# Reading a Minibinder Interface on a Thermus DUF4177 Domain

## The starting design and how it sat

The target was a DUF4177 domain-containing protein from Thermus, and the sequence shown may be one domain of a longer protein. The binder was a 92-residue minibinder. Each chain is numbered from its first residue.

Target sequence: MPWEYKVYPLPRDLALPKRKDQTPEQAVSQTIERLLNEMAVGGWEYYRTETVNVSELPGCLGSLLGQKEVTRSFNFIVFRRPRSSS

Starting binder sequence: NNEDPEKAFTKDESKELRKRLRTALDIFDEYGADELRRDARVAGRLYFGVEDDEELDYFDDEYYSDDEYYYIGESSLSFLMSLFSRALEIAQ

Co-folded model of the target and the binder:
């Protein structure tokens, strides 16, 4: 089955609503639930959370200056839906 | 420690980012760019903790200190900038 995917960068720390009537745990749950349900309106289902490591090599000049390879980790939330035949 | 690098923002800079996101949302809504509108709403939830578009304009100064810094990862910021750029392209 052909799928299409939507990918969003995740923050390291989730921003929580400033609500006087919620615990942090309730705010996290509500934020995630509302995200998933809003995406569902467009037909998107949660697929997975992905960590991608990207290695950045120094250029030739950078290597000559002693720069090292740098690995960065990025977190993404991935949604998918069946691709329309339209 | 190889985590996504973060940038620090003042309270006023964070307000400006939220205003720009709200402007992008309004443009996407006006021009029927539904997928981009959804992307912008997701950013609001993930990076600013808002539950609806109207909250992007609201700041409760009692809960925010002028000395407090707000952190946004570089990948998240890049995504925001792409939304702002897309909104400018659509409006022009």
């Amino acid at each position: 089955m052909p799928w299409e995917y939507k990918v969003y960068p995740l923050p390291r720390d989730l921003a929580l609503p400033k609500r006087k009537d919620q615990t942090p745990e309730q705010a996290v749950s509500q934020t995630i639930e509302r995200l998933l349900n809003e995406m569902a309106v467009g037909g998107w289902e949660y697929y997975r959370t992905e960590t991608v490591n990207v290695s950045e090599l120094p250029g030739c000049l950078g290597s000559l200056l002693g720069q090292k390879e740098v690995t960065r980790s990025f977190n993404f939330i991935v949604f998918r839906r069946p691709r329309s035949s339209s | 420690n190889n985590e996504d690098p973060e940038k620090a923002f003042t309270k006023d800079e964070s307000k400006e980012l939220r205003k720009r996101l709200r402007t992008a949302l309004d443009i996407f809504d006006e021009y029927g760019a539904d997928e981009l509108r959804r992307d912008a709403r997701v950013a609001g939830r993930l990076y600013f903790g808002v539950e609806d578009d109207e909250e992007l304009d609201y700041f409760d100064d009692e809960y925010y200190s002028d000395d407090e810094y707000y952190y946004i990862g570089e990948s998240s910021l890049s995504f925001l900038m792409s939304l702002f750029s897309r909104a400018l392209e659509i409006a022009q």

Both the structures and the changes in binding described here came from a structure prediction model, and nothing was measured at the bench.

The binder touched the target through three regions. The first was its N-terminal loop, running into strand 1. There N2 and D4 paired backbone to backbone with S73 of the target, while N2 also rested on T71, D4 on F74 and P5 on R72. E3 and E6 formed salt bridges with the target's R12, although E6 also sat near D13, which carries the same negative charge.

The second and largest region was helix 2 with the loop after it. Its charged residues faced partners of opposite charge: binder E35 with target R81, D39 with K6, and R41 and R45 with E38. D39 also hydrogen-bonded to Y8. Between these sat less polar contacts, with V42 against Y8 and L35, L46 against L10, and Y47 against P9 and P11. Just beyond, E51 paired with R19 and R34, and E55 of helix 3 with R19.

The third region was helix 5, where E74 paired with R72, S75 lay against F74, and F79 lay against Y8 and P9. In each mutant below, the mutations were made in the working design, meaning the best version up to that point.

## The N-terminal loop, helix 2 and helix 5

The first mutant carried three mutations: D4→E in the N-terminal loop, K7→Y in strand 1 and S78→D in helix 5. If you made D4→E, K7→Y and S78→D together in this binder, predicted binding to the target went down by a large margin. The working design therefore stayed as it was. Before the change, D4 paired with the backbone of S73 and lay on F74, while K7 and S78 had no lasting contact with the target. Afterwards the model could not place the binder reliably, so there were no new contacts to interpret. D4→E only lengthens an acidic side chain, whereas the other two mutations change the chemistry more, but this mutant could not show which one did the damage.

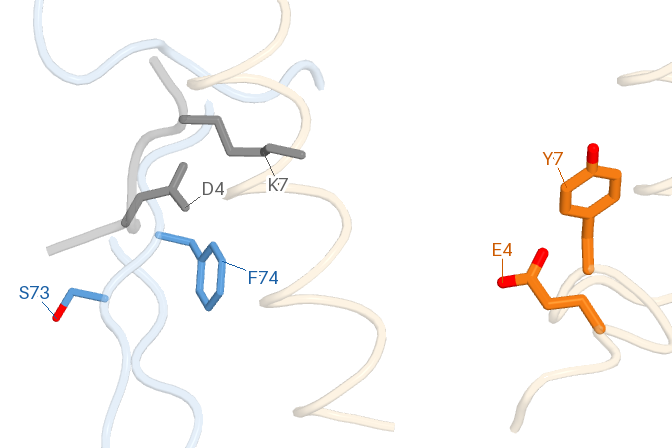
Close-up of the D4→E and K7→Y mutations laid onto the earlier pose, near target residues S73 and F74, with the old side chains gray, the new ones orange and the target blue. These views use one predicted model apiece and draw its polar contacts as dashes; some don't hold up in repeat predictions, and the text doesn't count them.

The next mutant had one mutation, E35→D, in helix 2. The E35→D variant was predicted to associate with the target about as readily as the working design, which was kept. E35 had made a salt bridge with target R81, and the shorter D35 only just reached it. The negative charge remained, and that may be why so little changed. Nearby, binder R45 now sat close to target R34, two positive charges side by side.

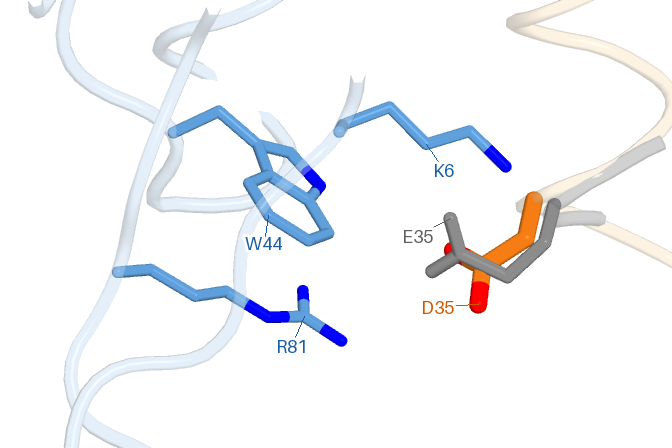
Close-up of the E35→D mutation, with target residues K6, W44 and R81.

The third mutant changed helix 5 with S76→Y. Think of S76→Y as a neutral mutation for predicted binding; it was not carried forward. The small S76 had made only slight contact with target P9, L10 and P11. Y76 lay properly against P11, as a large aromatic ring can against proline. Elsewhere, N2 lost its contact with T71 and R45 again came near R34, so the local gain came with small costs that may have offset it.

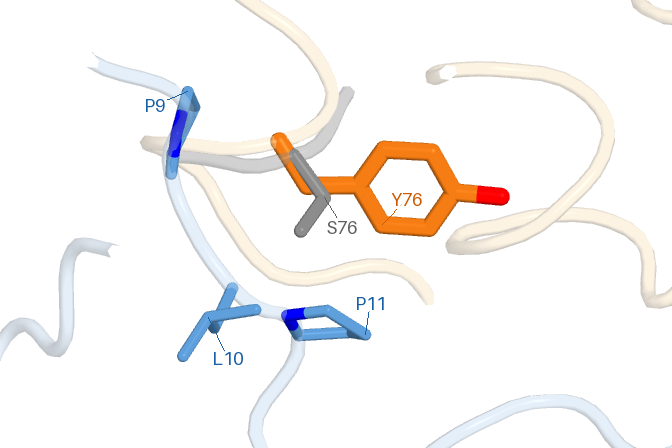
Close-up of the S76→Y mutation, with target residues P9, L10 and P11.

## Helix 4 and the charged face of helix 2

The next mutation, Y64→E, was in helix 4. With Y64→E, the predicted affinity of the binder for the target stayed about where it was, and the working design did not change. Neither Y64 nor E64 had a lasting contact with the target. A position facing away from the partner has little direct say in binding, which probably explains the result. The only listed change was elsewhere, where N2 no longer rested on T71.

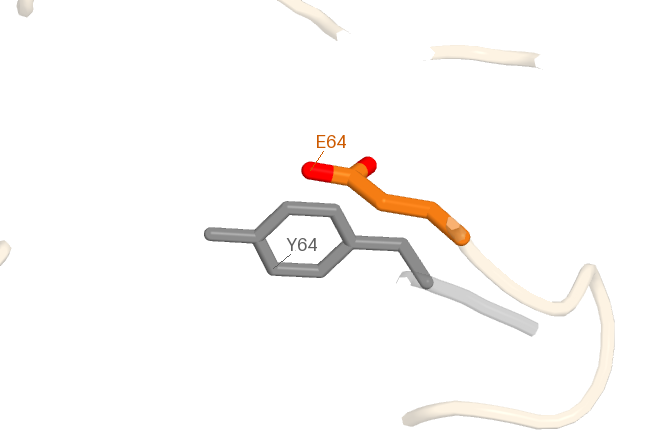
Close-up of the Y64→E mutation, with the old binder laid onto the new pose and no target residue close enough to be drawn.

Helix 2 was next, with R41→K. From what the model said, R41→K likely had almost no effect on binding, so R41 stayed in the working design. R41 had both lain against target E38 and formed a salt bridge with it. K41 kept the salt bridge but lost the broader contact. Both side chains are long and positively charged, and keeping that charge opposite E38 was probably enough. R45, one turn further along, now lay against R34 despite their matching charges.

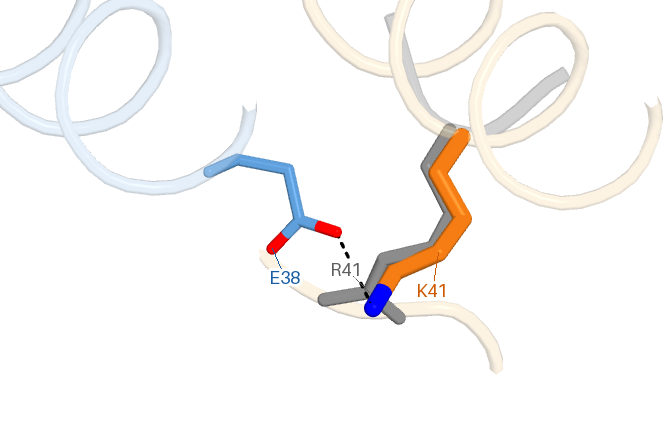
Close-up of the R41→K mutation, with target residue E38.

Helix 4 came up again with Y64→N. The predicted affinity for Y64→N showed no real departure from the working design, which again went unchanged. Y64 had no lasting contact with the target, and N64 made only a faint one with K18. Two helix 5 contacts disappeared, E74 with R72 and S75 with F74, yet the prediction hardly moved. Together with Y64→E, this suggested that position 64 lies outside the part of the surface that matters for binding.

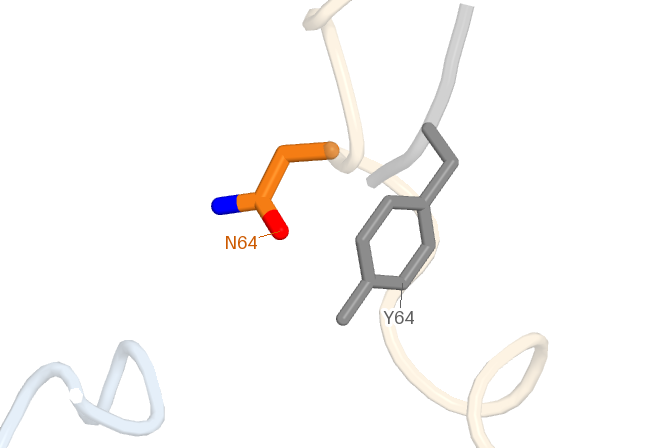
Close-up of the Y64→N mutation, with the old binder laid onto the new pose and no target residue close enough to be drawn.

The next mutant changed the middle of helix 2 with D39→Q. If you made D39→Q in this binder, predicted binding went down by a large margin, and D39 was kept. D39 had formed a salt bridge with target K6, hydrogen-bonded to Y8 and lain against Y8's ring. With Q39 the model found no dependable placement for the binder. Glutamine is polar but uncharged, so it could not replace the salt bridge with K6, and that loss is the likeliest reason.

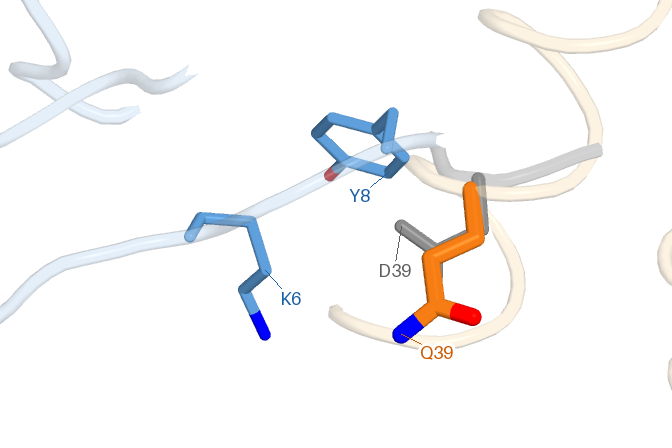
Close-up of the D39→Q mutation, with target residues K6 and Y8.

## The loops, helix 2 and the start of helix 5

Three mutations came together next: E3→D in the N-terminal loop, E35→D in helix 2 and S76→K in helix 5. This variant was predicted to associate with the target less readily than the working design, which was kept. The drop was plain, though not as large as the D39→Q one. Yet the mutated residues kept or gained contacts: D3 still paired with R12, D35 still paired with R81, and K76 lay against P11 and hydrogen-bonded to the backbone of L10. The losses were elsewhere, in N2 with T71, L46 with A15 and E74 with R72. E35→D had been neutral alone, which points suspicion at the other two mutations or at the combination, but the contacts don't settle it.

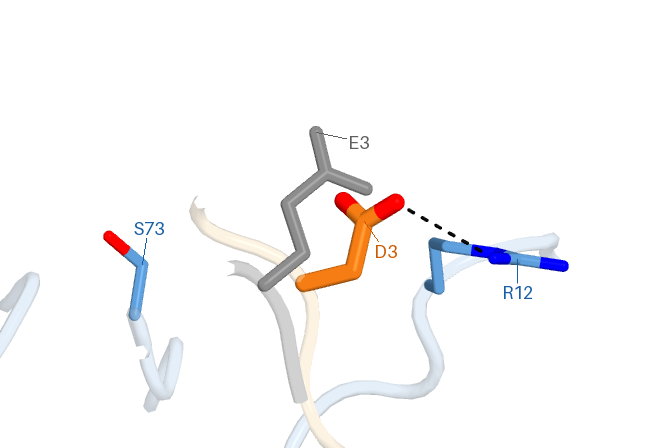
Close-up of the E3→D mutation, with target residues R12 and S73.

The next mutant combined G49→Y and E51→L, both in the loop after helix 2, with S75→Y in helix 5. Think of the three together as a severe downgrade to predicted binding; none was kept. G49 had only brushed A15, L16 and P17 of the target. E51 had done more, lying against P17 and R34 and forming salt bridges with R19 and R34, while S75 had lain against F74. The mutant gave no dependable pose. Leucine has no charge to offer the two arginines, a reasonable suspect, but two small residues also became bulky tyrosines, and the mutations were never separated.

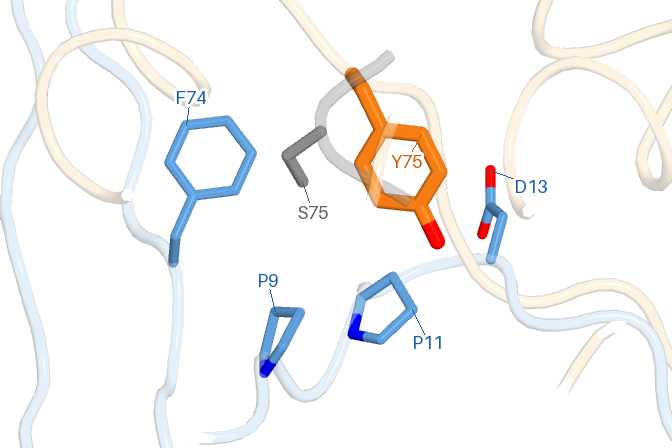
Close-up of the S75→Y mutation, with target residues P9, P11, D13 and F74.

The mutation N2→H returned to the N-terminal loop. With N2→H, predicted affinity stayed about where it was, and N2 remained. N2 had lain on T71 and paired backbone to backbone with S73. H2 kept the contact with T71 but lost the hydrogen bond, and two helix 5 contacts, E74 with R72 and S75 with F74, went too. Why these losses cost so little is not clear from the contacts.

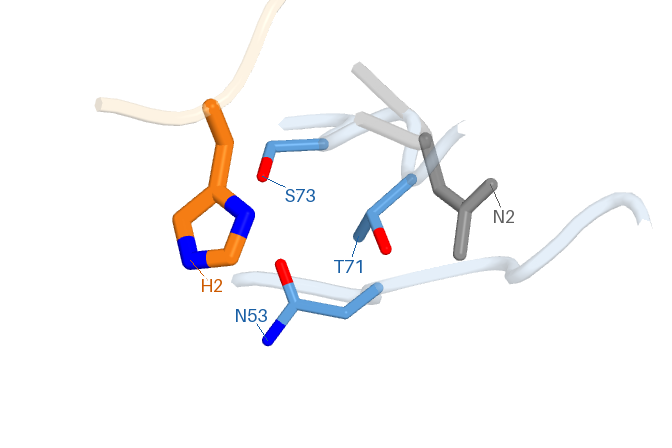
Close-up of the N2→H mutation, with the old binder laid onto the new pose and target residues N53, T71 and S73.

Another triple mutant joined D4→H in the N-terminal loop, V42→R in helix 2 and Y63→T in helix 4. From what the model said, this combination likely diminished binding severely, and the working design stood. D4 had paired with S73 and lain on F74, V42 had sat against Y8 and L35, and Y63 had only grazed K18 and K20. No reliable pose remained afterwards. Putting a charged arginine where a small nonpolar valine had met L35 is a likely source of trouble, though D4→H could have contributed.

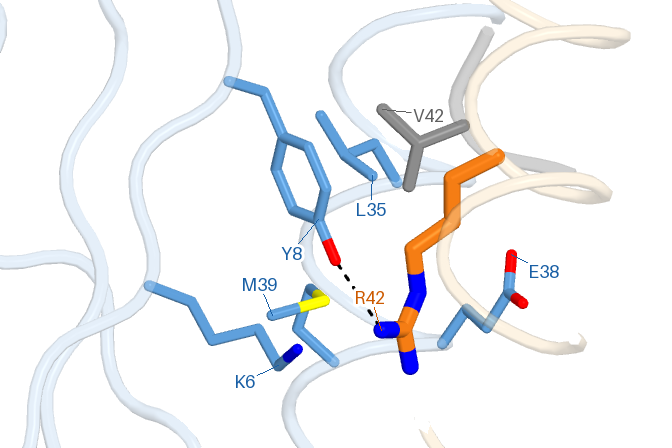
Close-up of the V42→R mutation, with target residues K6, Y8, L35, E38 and M39.

## The N-terminal loop beside the target's T71 to F74 strand

Position 2 changed again, this time with N2→L. For N2→L, the predicted affinity showed no real departure from the working design, and N2 was kept. The steady contacts with T71 and S73 shrank to light touches on T71, R72 and S73, and Y47 in helix 2 lost its contact with P9. As with N2→H, the side chain at this end of the loop seemed to matter little.

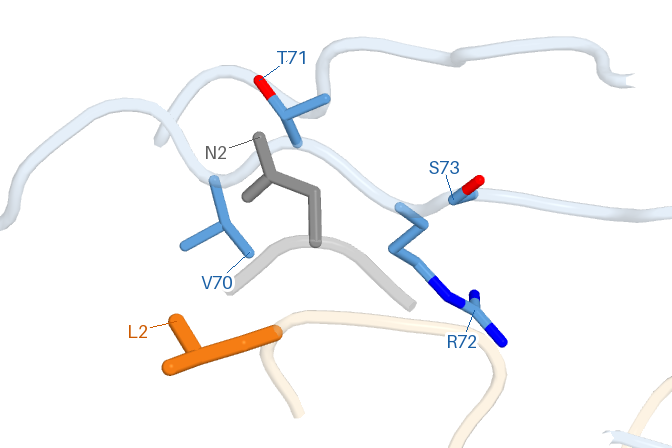
Close-up of the N2→L mutation, with target residues V70, T71, R72 and S73.

The next mutant carried N2→G and E3→D in the loop and E74→D in helix 5. If you made these three mutations in this binder, predicted binding stayed put, more or less, and none was carried forward. G2 kept its backbone hydrogen bonding with S73 while losing the contact with T71. D3 came only lightly near R12 and S73, where E3 had formed a salt bridge with R12. D74 kept the salt bridge with R72. Glycine has no side chain beyond a hydrogen, so the surviving bonds at position 2 came from the backbone, which fits the tolerance seen there.

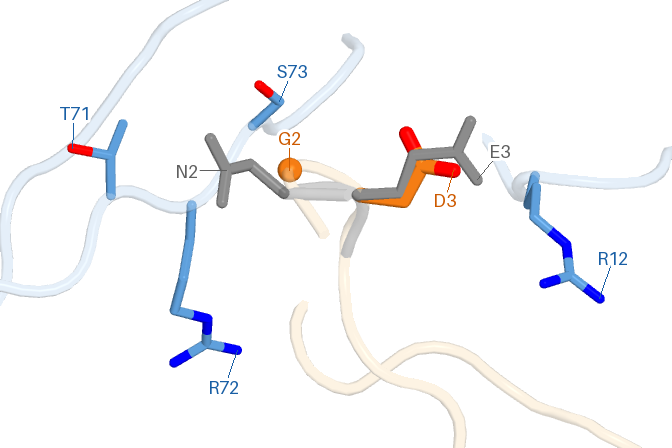
Close-up of the N2→G and E3→D mutations, with target residues R12, T71, R72 and S73.

## Helix 5, the N-terminal loop and helix 2

The next mutant changed helix 5 with S76→P. The S76→P variant was predicted to associate with the target more readily than the running best, so it became the new working design. S76 had only brushed P9, L10 and P11, whereas P76 lay against P11. Y76 had made that contact too without any predicted gain, so contact with P11 can't be the whole story. Proline's rigid ring may have helped by limiting how the chain could move. The gain came even though N2 lost its contact with T71, E3 its salt bridge with R12 and S75 its contact with F74.

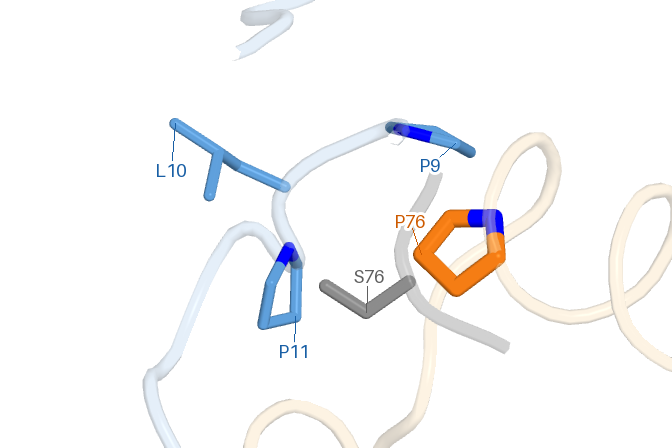
Close-up of the S76→P mutation, with target residues P9, L10 and P11.

With P76 in place, the next mutant added E3→R and D4→E in the N-terminal loop and R45→I in helix 2. Think of the three together as an upgrade to predicted binding; all were carried forward. In the working design, E3 and D4 no longer held steady contacts. R45 lay against R34 and L35 and paired with E38, but its charge matched that of nearby R34. In the mutant, R3 lay against R12 despite their like charges, and E4 paired with the backbone of S73 and rested on F74. I45 kept its contacts with R34 and L35. Removing a positive charge beside R34 is a plausible benefit, but the three mutations were not tested apart. R41 also regained its contact with E38 and the backbone of V50 hydrogen-bonded to R34, while P76 lost its contact with P11.

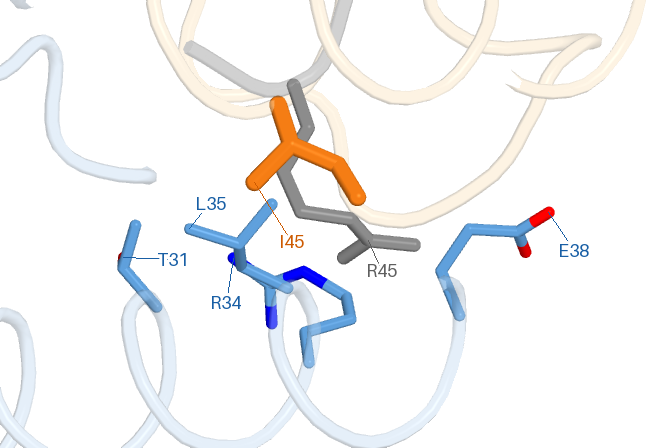
Close-up of the R45→I mutation, with target residues T31, R34, L35 and E38.

Helix 4 was changed once more, with Y63→Q. With Y63→Q, predicted affinity stayed about where it was, and Y63 was kept. Both Y63 and Q63 only grazed K18, so the swap probably had little to act on. A backbone hydrogen bond between L46 and A15 appeared elsewhere, without a clear effect.

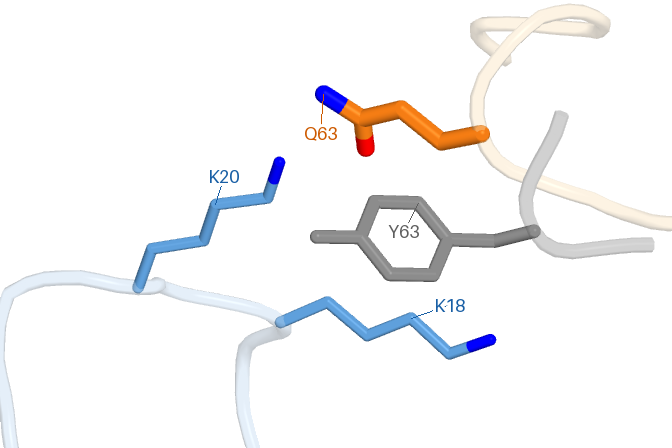
Close-up of the Y63→Q mutation, with target residues K18 and K20.

The next mutant returned to helix 2 with E35→V. From what the model said, E35→V likely diminished binding by a large margin, so E35 stayed. E35 had formed a salt bridge with R81, and with V35 the model gave no pose to trust. Valine has no charge to pair with the arginine, which is the likely reason. The contrast with E35→D, which kept the charge and was about neutral, supports that reading.

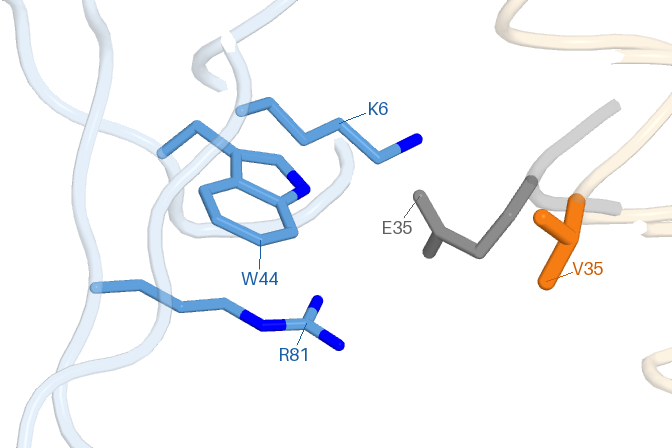
Close-up of the E35→V mutation, with target residues K6, W44 and R81.

## What this target wants from a binder

The best design overall was the one carrying S76→P, E3→R, D4→E and R45→I, predicted to bind far better than the start.

Final binder sequence: NNREPEKAFTKDESKELRKRLRTALDIFDEYGADELRRDARVAGILYFGVEDDEELDYFDDEYYSDDEYYYIGESPLSFLMSLFSRALEIAQ

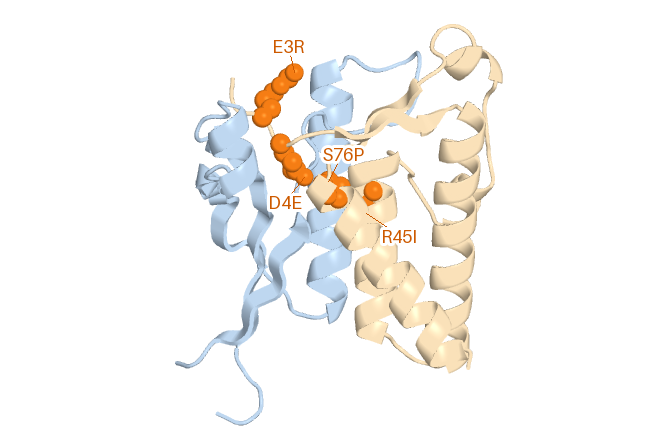
The whole final complex, with the target pale blue, the binder pale orange and the side chains that differ from the start shown as orange spheres.

The predictions favored a binder whose helix 2 matched the target's charges. Position 39 appeared to need its negative charge opposite K6 and Y8, since an uncharged glutamine was predicted to do great harm. Position 35 appeared to need an acid opposite R81: aspartate served about as well as glutamate, and valine did not. Position 41 wanted a positive charge opposite E38, from either arginine or lysine.

Between those charges, the target offered less polar ground around Y8, L10 and L35. Valine at 42 suited it, and arginine there belonged to a mutant that failed badly, though in company. Isoleucine at 45 belonged to an improved mutant, which hints that a nonpolar side chain fits beside R34 and L35 better than another positive charge. E51 is best left acidic near R19 and R34, although its replacement was never tested alone.

In the N-terminal loop, backbone pairing with S73 seemed to count for more than the side chain at position 2. Glutamate at position 4 appeared both in a failed mutant and in the best design, so it was not harmful in itself in every setting, and arginine at position 3 was acceptable in that same best design. In helix 5, proline at 76 was the clearest single gain, tyrosine was neutral and lysine appeared only in a weaker combination. Positions 63 and 64 in helix 4 offered little to work with.

The main things to avoid, as the predictions have it, are removing an acid that faces a basic target residue and making several untested changes at once, which leaves a failure hard to explain.